The target is a DUF4625 domain-containing protein from Flavobacteriaceae.

Target sequence: MKRCIFLIAVLVLANFSCTDQDDDLAAVNIRVKNVSGLVFDSVLVGESTEAFTDLVPDDYSEYQEFDTAYTYAFIQITSGEEIYTLQPIDFVGETPLPFGFYTYELDVTDTGTVLLTFVID

Starting minibinder: SEEREKREREDILLIIYHTILIIGSILVLIIYGDGELSKKQKLILYILIIINTYKIIKITKRIIQYRELAQQ

A model of the two together, with the target as the first chain:
Amino acid sequence: MKRCIFLIAVLVLANFSCTDQDDDLAAVNIRVKNVSGLVFDSVLVGESTEAFTDLVPDDYSEYQEFDTAYTYAFIQITSGEEIYTLQPIDFVGETPLPFGFYTYELDVTDTGTVLLTFVID
Amino acid sequence: SEEREKREREDILLIIYHTILIIGSILVLIIYGDGELSKKQKLILYILIIINTYKIIKITKRIIQYRELAQQ
Repeated sequence: MKRCIFLIAVLVLANFSCTDQDDDLAAVNIRVKNVSGLVFDSVLVGESTEAFTDLVPDDYSEYQEFDTAYTYAFIQITSGEEIYTLQPIDFVGETPLPFGFYTYELDVTDTGTVLLTFVID
Repeated sequence: SEEREKREREDILLIIYHTILIIGSILVLIIYGDGELSKKQKLILYILIIINTYKIIKITKRIIQYRELAQQ
């Protein structure tokens, strides 16, 4: 009977038409918010080669796509002639962030310490 | 946030969609399994059930991860 072949074809096509391709094609989207009093000329996150640039106090960057990210990251902030870093001690045991949109809120203390606050957008 | 809630709603809808595909595959196996389905057709239906179950598990883990992160 042709009805069962048709039903199987519909089920197969539904699996190809509505897969989790958004999950596979989308990435972990990270942006930076400058919550310090400094102007961030550039911010490097993790091992990314593309910096976030020109963030004035209270400003948000655009989202950048990462293949893998965590609630903490290596941060290098350049402000004028000064460079401030956050070196996370250990990523071992951390679970990678799922698909989504996240903000690293970055502050620099009076002593030059970088503080990262992780926010789920 | 509104965006997080929207993404969770979309994930729940995907779980429902994959569940419907599993139910549909099981119904074809029940209704047509005796005499009308070849071994190859049955294998396809079994594979579809497995794939959709895996996707439901993956999406459920994603929802749990988001909720755990939101509680930090």

All structures and all gains or losses in binding described here come from computation, and none was checked by measurement.

## Step 1: Y66M

Tyr66, in the binder's second helix, rests against the target's Pro98 and hydrogen-bonds to the backbone of Phe99. What happens with methionine in its place?

Prediction: The mutant is a better predicted binder and becomes the parent, the design on which further mutations are made. Met66 gives up the hydrogen bond but touches both Pro98 and Tyr102 of the target, while the binder's Leu69 trades Pro98 for Tyr102. A flexible, nonpolar chain may fit this patch more easily than a rigid ring.

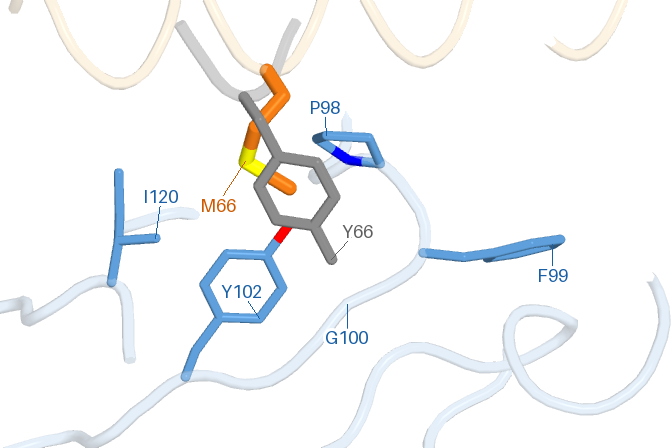
Y66M beside target Pro98, Phe99 and Tyr102, with the old side chain in gray, the new one in orange and target residues in blue. Here and below, any dashes link polar atoms that lie close in one sampled model; the description keeps to bonds found in a majority of the models.

## Step 2: L21K

Leu21, in the binder's first helix, lies against the target's Ala14 and Asn15. How does a lysine fare there?

Prediction: The calculation disfavors it, and the parent stays. Lys21 keeps both contacts and hydrogen-bonds to Asn15, but the binder's Tyr17 loses its packing against Ala14 and its bond to Ser17. The new charge has no acidic partner, which probably makes it costly to hold at the interface.

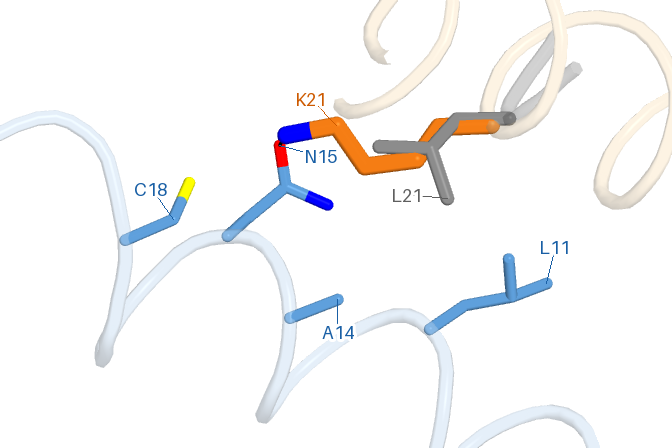
L21K near target Leu11, Ala14 and Asn15.

## Step 3: H18Q+L21K

The binder's His18 only grazes the target's Asp22, and Leu21 touches Ala14 and Asn15 one turn away. What if glutamine at 18 accompanies the lysine?

Prediction: Predicted affinity holds about level, so the parent is unchanged. Gln18 hydrogen-bonds to the target's Asp20, and Lys21 now forms a salt bridge with that same residue. H18Q offsets the cost of L21K, plausibly by bringing the acidic loop within the lysine's reach.

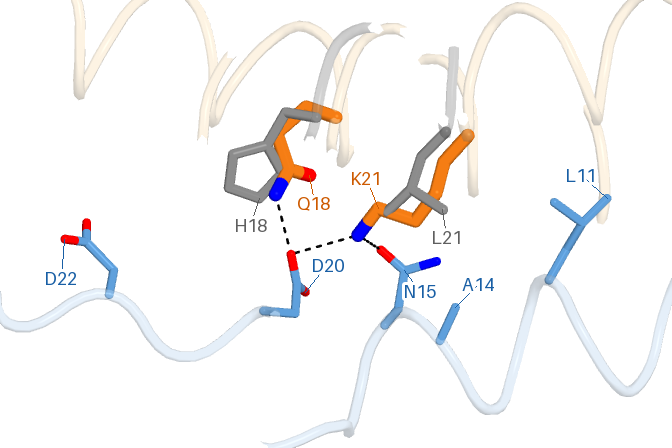
H18Q+L21K with target Asn15, Asp20 and Asp22.

## Step 4: N52K

Asn52, in the binder's second helix, hydrogen-bonds to the target's Asn15. Can lysine take over?

Prediction: The mutant is less likely to bind, by the model, and is dropped. The complex is too uncertain to show new contacts. A short amide can both donate and accept hydrogen bonds, so it may suit Asn15 better than a long, charged donor.

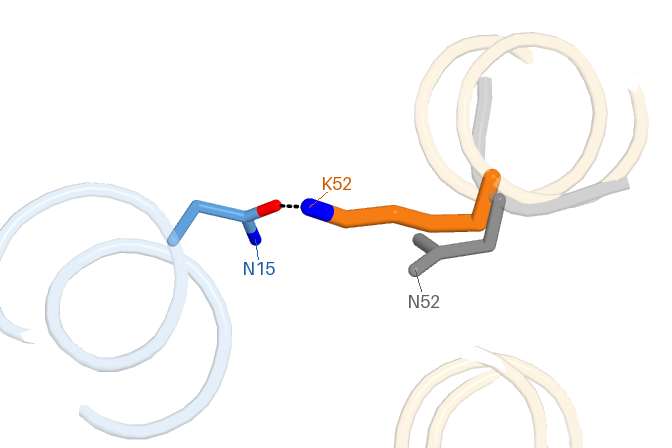
N52K beside target Asn15.

## Step 5: R7A+L21T+A70G

In the parent, Arg7 brushes the target's Leu25, Leu21 meets Ala14 and Asn15, and Ala70 just reaches Ile120. What follows from shrinking all three?

Prediction: Predicted affinity falls sharply, and the set is discarded. No reliable binding mode emerges, and the mutations cannot be judged separately. Threonine offers less nonpolar surface than leucine and glycine tends to loosen a helix, so either could contribute.

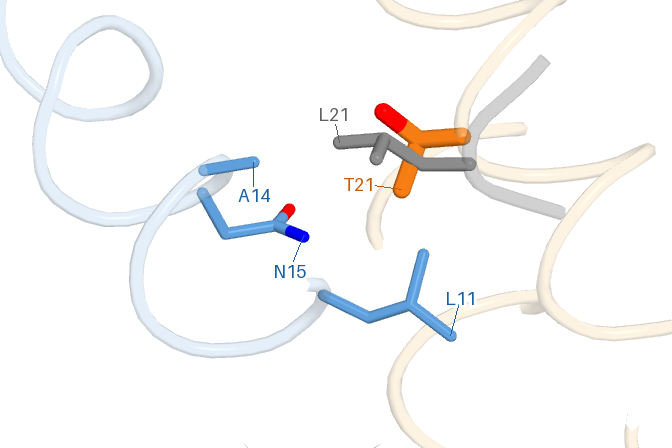
L21T near target Leu11, Ala14 and Asn15.

## Step 6: I59N+L69F

In the binder's second helix, Ile59 skims the target's Asp22, while Leu69 nestles among Leu97, Tyr102, Phe118 and Ile120. What do asparagine and phenylalanine do at these sites?

Prediction: The pair is computed to be unfavorable and is not kept. Asn59 remains marginal, and Phe69 retains the leucine's partners and adds Pro98, which the binder's Gln65 loses. The ring may crowd the patch, or asparagine may weaken the helix; the contacts do not settle it.

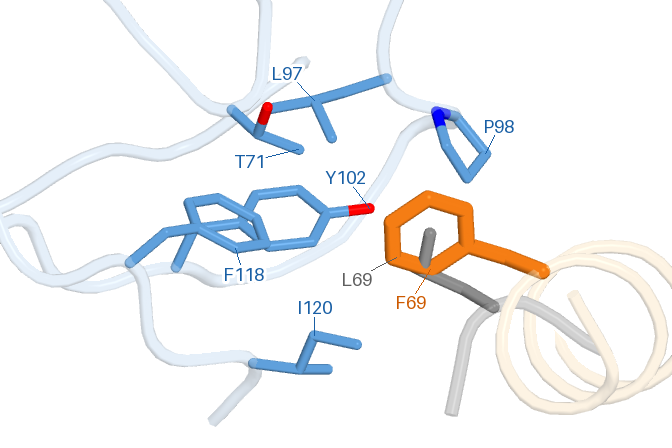
L69F among target Leu97, Pro98, Tyr102, Phe118 and Ile120.

## Step 7: Y32I+I59N+Q65F

The binder's Tyr32 covers Cys4 and Leu7 on the target's N-terminal helix, Ile59 lightly touches Asp22, and Gln65 leans on Pro98. How does this triple substitution compare?

Prediction: It is a poorer predicted binder, so the parent stands. The model cannot place it with confidence. I59N has now appeared in two disfavored variants, but never alone, and losing the broad ring of Tyr32 could matter just as much.

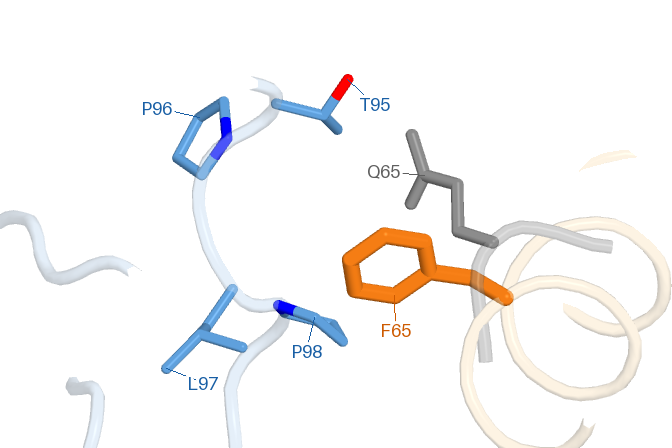
Q65F beside target Pro96, Leu97 and Pro98.

## Step 8: R7M+I59K+M66L

The binder's Arg7 and Ile59 make glancing contact with the target's Leu25 and Asp22, respectively, and Met66 sits against Pro98 and Tyr102. What is the effect of replacing them together?

Prediction: The calculation strongly disfavors the variant, which is set aside without a dependable structure. Branched leucine might fit less well than methionine at 66, but either of the other mutations could be responsible.

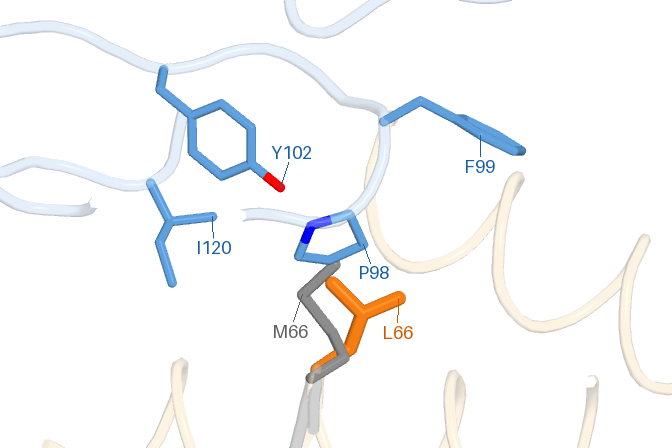
M66L near target Pro98, Phe99 and Tyr102.

## Step 9: K39E+M66Y

The binder's Lys39 has no lasting contact with the target, whereas Met66 touches Pro98 and Tyr102. What happens when the charge at 39 is reversed and tyrosine returns to 66?

Prediction: Predicted affinity falls, and Met66 stays. Glu39 makes no stable contact either. Tyr66 hydrogen-bonds to the target backbone at Phe99 and Gly100, but the binder's Leu69 shifts toward Pro98 and away from Tyr102 and Phe118. Together with step 1, this suggests that nonpolar fit outweighs hydrogen bonding here, although K39E may play a part.

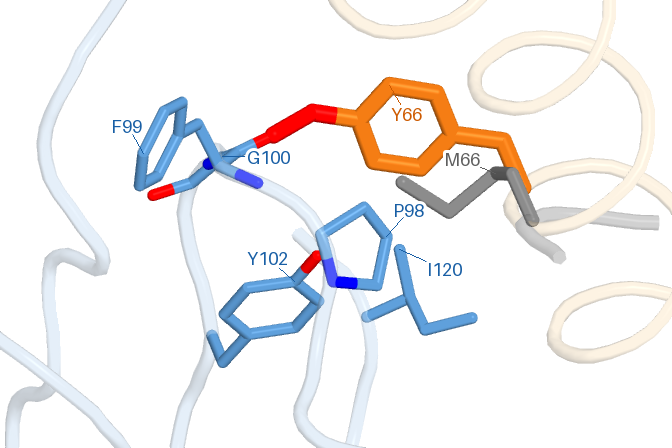
M66Y with target Pro98, Phe99, Gly100 and Tyr102.

## Step 10: Q65A

The binder's Gln65 rests on the target's Pro98. Does trimming it to alanine matter?

Prediction: The two designs are about equally likely to bind, by the model, and the parent is retained. Ala65 still touches Pro98, so the glutamine's amide appears to add little.

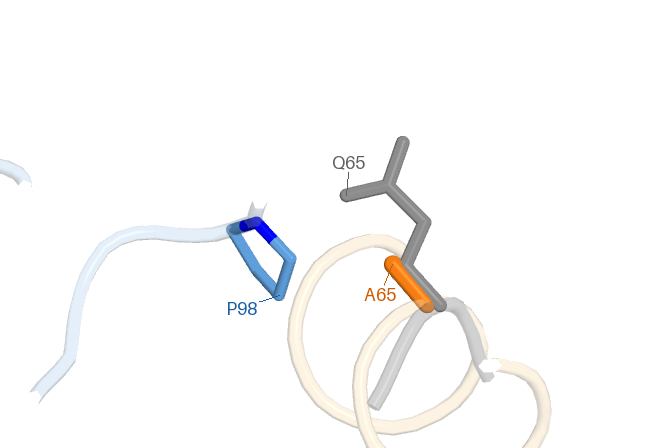
Q65A beside target Pro98.

## Step 11: Y17I

The binder's Tyr17 lies against the target's Ala14 and Cys18, with hydrogen bonds to Ser17 and the Ala14 backbone. How does isoleucine compare?

Prediction: Predicted affinity hardly moves, and the mutation is not adopted. Ile17 only grazes Cys18, which the binder's His18 now contacts. The tyrosine's hydrogen bonds seem dispensable, perhaps because water serves those polar groups equally well.

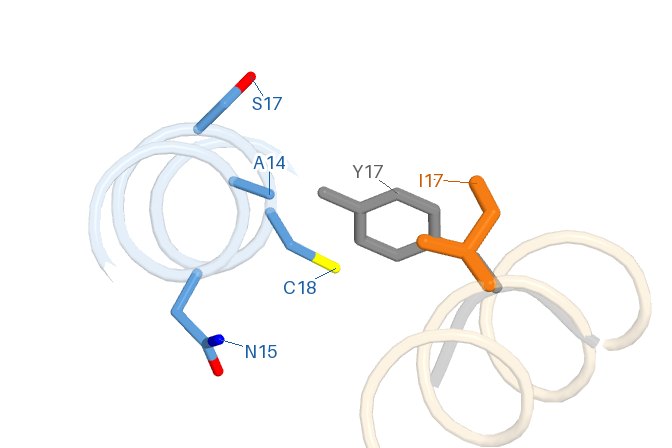
Y17I near target Ala14, Ser17 and Cys18.

## Step 12: R4P+R7Q+Y32P

Along the binder's first helix, Arg4 touches the target's Ile120, Arg7 brushes Leu25, and Tyr32 meets Cys4 and Leu7. What comes of two prolines and a glutamine?

Prediction: The combination is computed to be unfavorable and goes no further. Its placement on the target is uncertain. Proline lacks the backbone NH that helical hydrogen bonding uses, so distortion is plausible, as is a cost from the lost side chains.

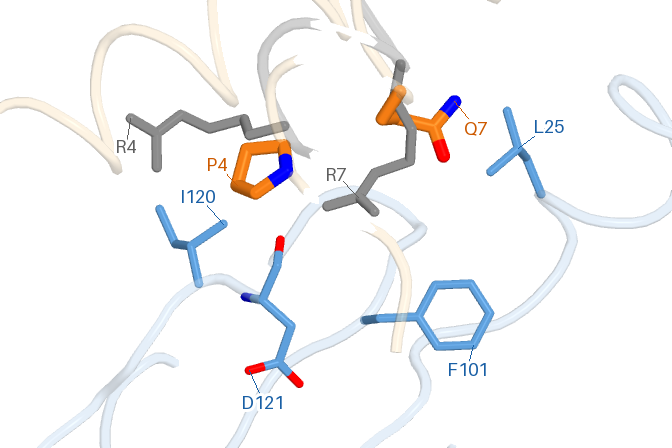
R4P and R7Q near target Leu25, Phe101, Ile120 and Asp121.

## Step 13: H18Q+L21K+Q65A

The parent still has His18 at the fringe of the target's Asp22, Leu21 against Ala14 and Asn15, and Gln65 on Pro98. What happens when the mutations of steps 3 and 10 are combined?

Prediction: Predicted affinity rises, and this design becomes the parent. Gln18 hydrogen-bonds to the target's Asp20, Lys21 bonds to Asn15 and forms a salt bridge with Asp20, and Ala65 keeps Pro98. The binder's Leu14 also settles against Asp20 and Asp22. These contacts largely repeat those of the earlier steps, so they do not explain why the combination is favored; small gains may simply add up.

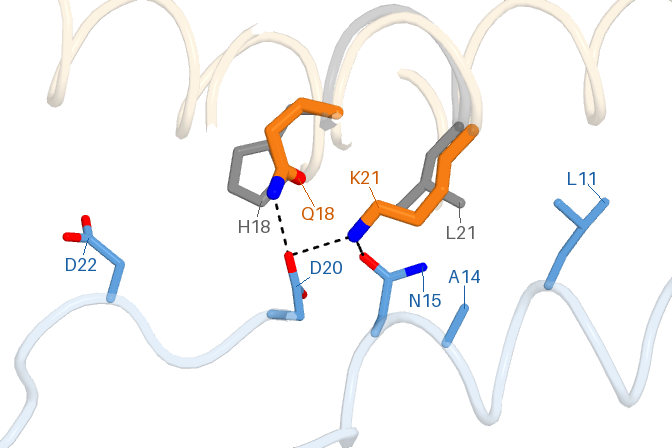
H18Q and L21K with target Ala14, Asn15, Asp20 and Asp22.

## Step 14: R62A

Arg62, in the binder's second helix, forms a salt bridge with the target's Asp22. What does alanine do here?

Prediction: The mutant is more likely to bind, by the model, and takes over as the parent. Ala62 has no persistent target contact, and the binder's Met66 loses Pro98, so no new interaction accounts for the gain. The salt bridge may not have repaid the cost of immobilizing a long side chain and stripping away its water.

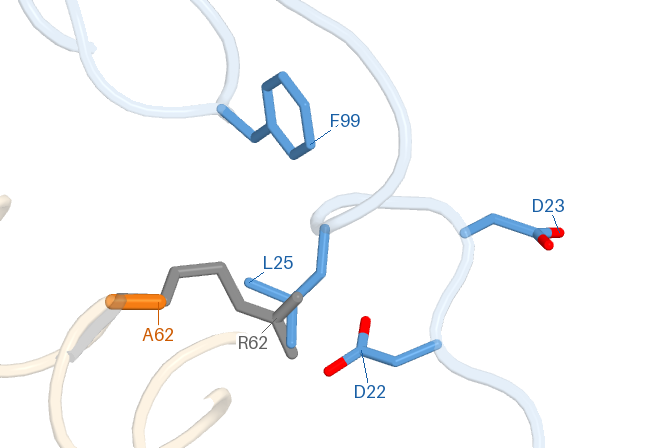
R62A near target Asp22, Asp23, Leu25 and Phe99.

## Step 15: Y17F+K58Y

The binder's Tyr17 now touches the target's Thr19 and Asp20 and hydrogen-bonds to the Ala14 backbone, while Lys58 has no regular partner. What results from removing one hydroxyl and introducing a tyrosine on the other helix?

Prediction: The calculation favors the pair, which passes into the parent. Phe17 keeps only Asp20. Tyr58 hydrogen-bonds to the backbone of the target's Leu25, which the binder's Asp11 now also touches. A new anchor at Leu25 is a plausible reason, and step 11 suggested that the hydroxyl at 17 is expendable, but neither mutation was tested alone.

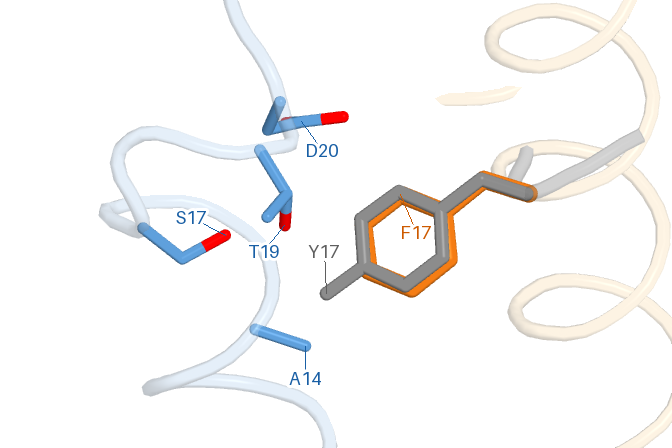
Y17F near target Ala14, Thr19 and Asp20.

## Step 16: L37I

Leu37, in the loop between the binder's helices, touches the target's Cys4. Does its isomer behave differently?

Prediction: The calculation is essentially indifferent, and Leu37 remains. Ile37 makes the same contact, suggesting that either nonpolar shape serves.

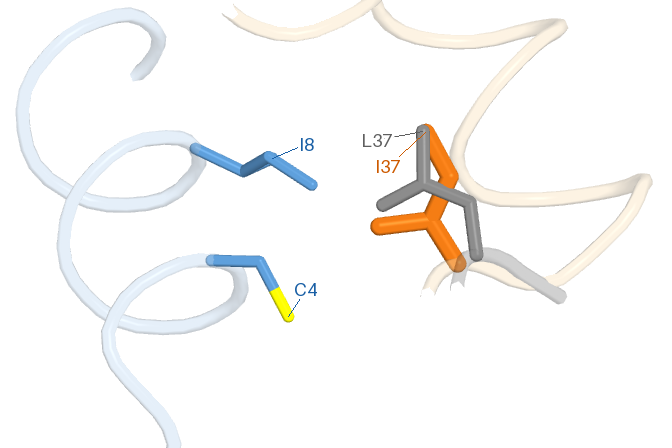
L37I beside target Cys4 and Ile8.

## Step 17: R7L+K21R+L69Q

The binder's Arg7 now lies against the target's Asp24 and Phe101 and hydrogen-bonds to the Asp121 backbone. Lys21 engages Ala14, Asn15 and Asp20, and Leu69 sits among Leu97, Pro98, Tyr102, Phe118 and Ile120. How does changing all three turn out?

Prediction: The variant is a much poorer predicted binder and is rejected. No trustworthy complex is obtained. Polar glutamine in the hydrophobic patch is a likely liability, and leucine cannot supply the arginine's hydrogen bond, but the individual effects are unknown.

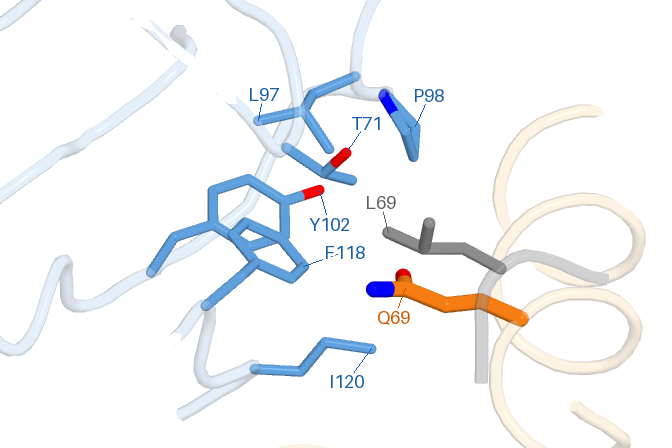
L69Q laid onto the parent's pose, among target Leu97, Pro98, Tyr102, Phe118 and Ile120.

## What the predictions favor

The best design is the parent from step 15, carrying Y17F+H18Q+L21K+K58Y+R62A+Q65A+Y66M. It is a far better predicted binder than the start, with a confidently modelled interface.

Final minibinder: SEEREKREREDILLIIFQTIKIIGSILVLIIYGDGELSKKQKLILYILIIINTYKIIYITKAIIAMRELAQQ

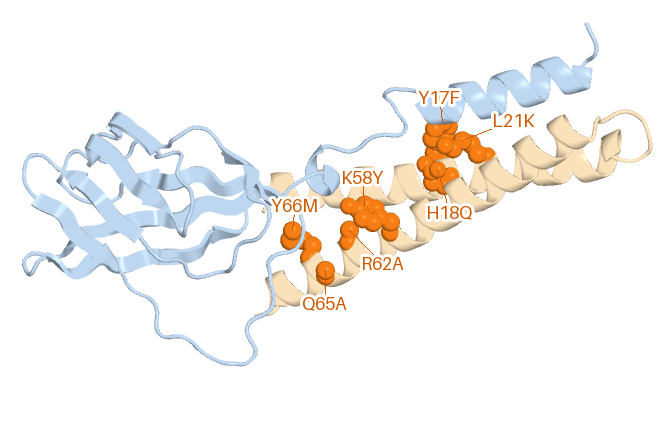
The final complex, with the target in pale blue, the binder in pale orange and side chains that differ from the start as orange spheres.

Along the target's N-terminal helix, the model places mostly nonpolar side chains: binder Val28, Tyr32, Leu37, Leu45 and Leu48, with Gln41, cover target Cys4, Leu7, Ile8, Leu11 and Val12. Most were not varied, though position 37 accepts isoleucine. Against target Asn15, the short amide of Asn52 is preferred to lysine.

At the target's acidic loop, the predictions favor hydrogen-bond donors directed at Asp20: binder Gln18 and Lys21, joined by Lys55. Position 17 needs no hydroxyl, Tyr58 reaches the backbone of target Leu25, and alanine is preferred at 62 despite the loss of a salt bridge.

At the hydrophobic patch around target Leu97, Pro98, Tyr102, Phe118 and Ile120, the favored binder residues are Met66 and Leu69, with alanine sufficient at 65.

The calculations argue against lysine at 21 without an acidic partner, and against tyrosine at 66. Replacing Arg7, Tyr32, Ile59 or Leu69, or putting proline or glycine in the helices, also calls for caution: every such variant was disfavored, though always with other mutations present.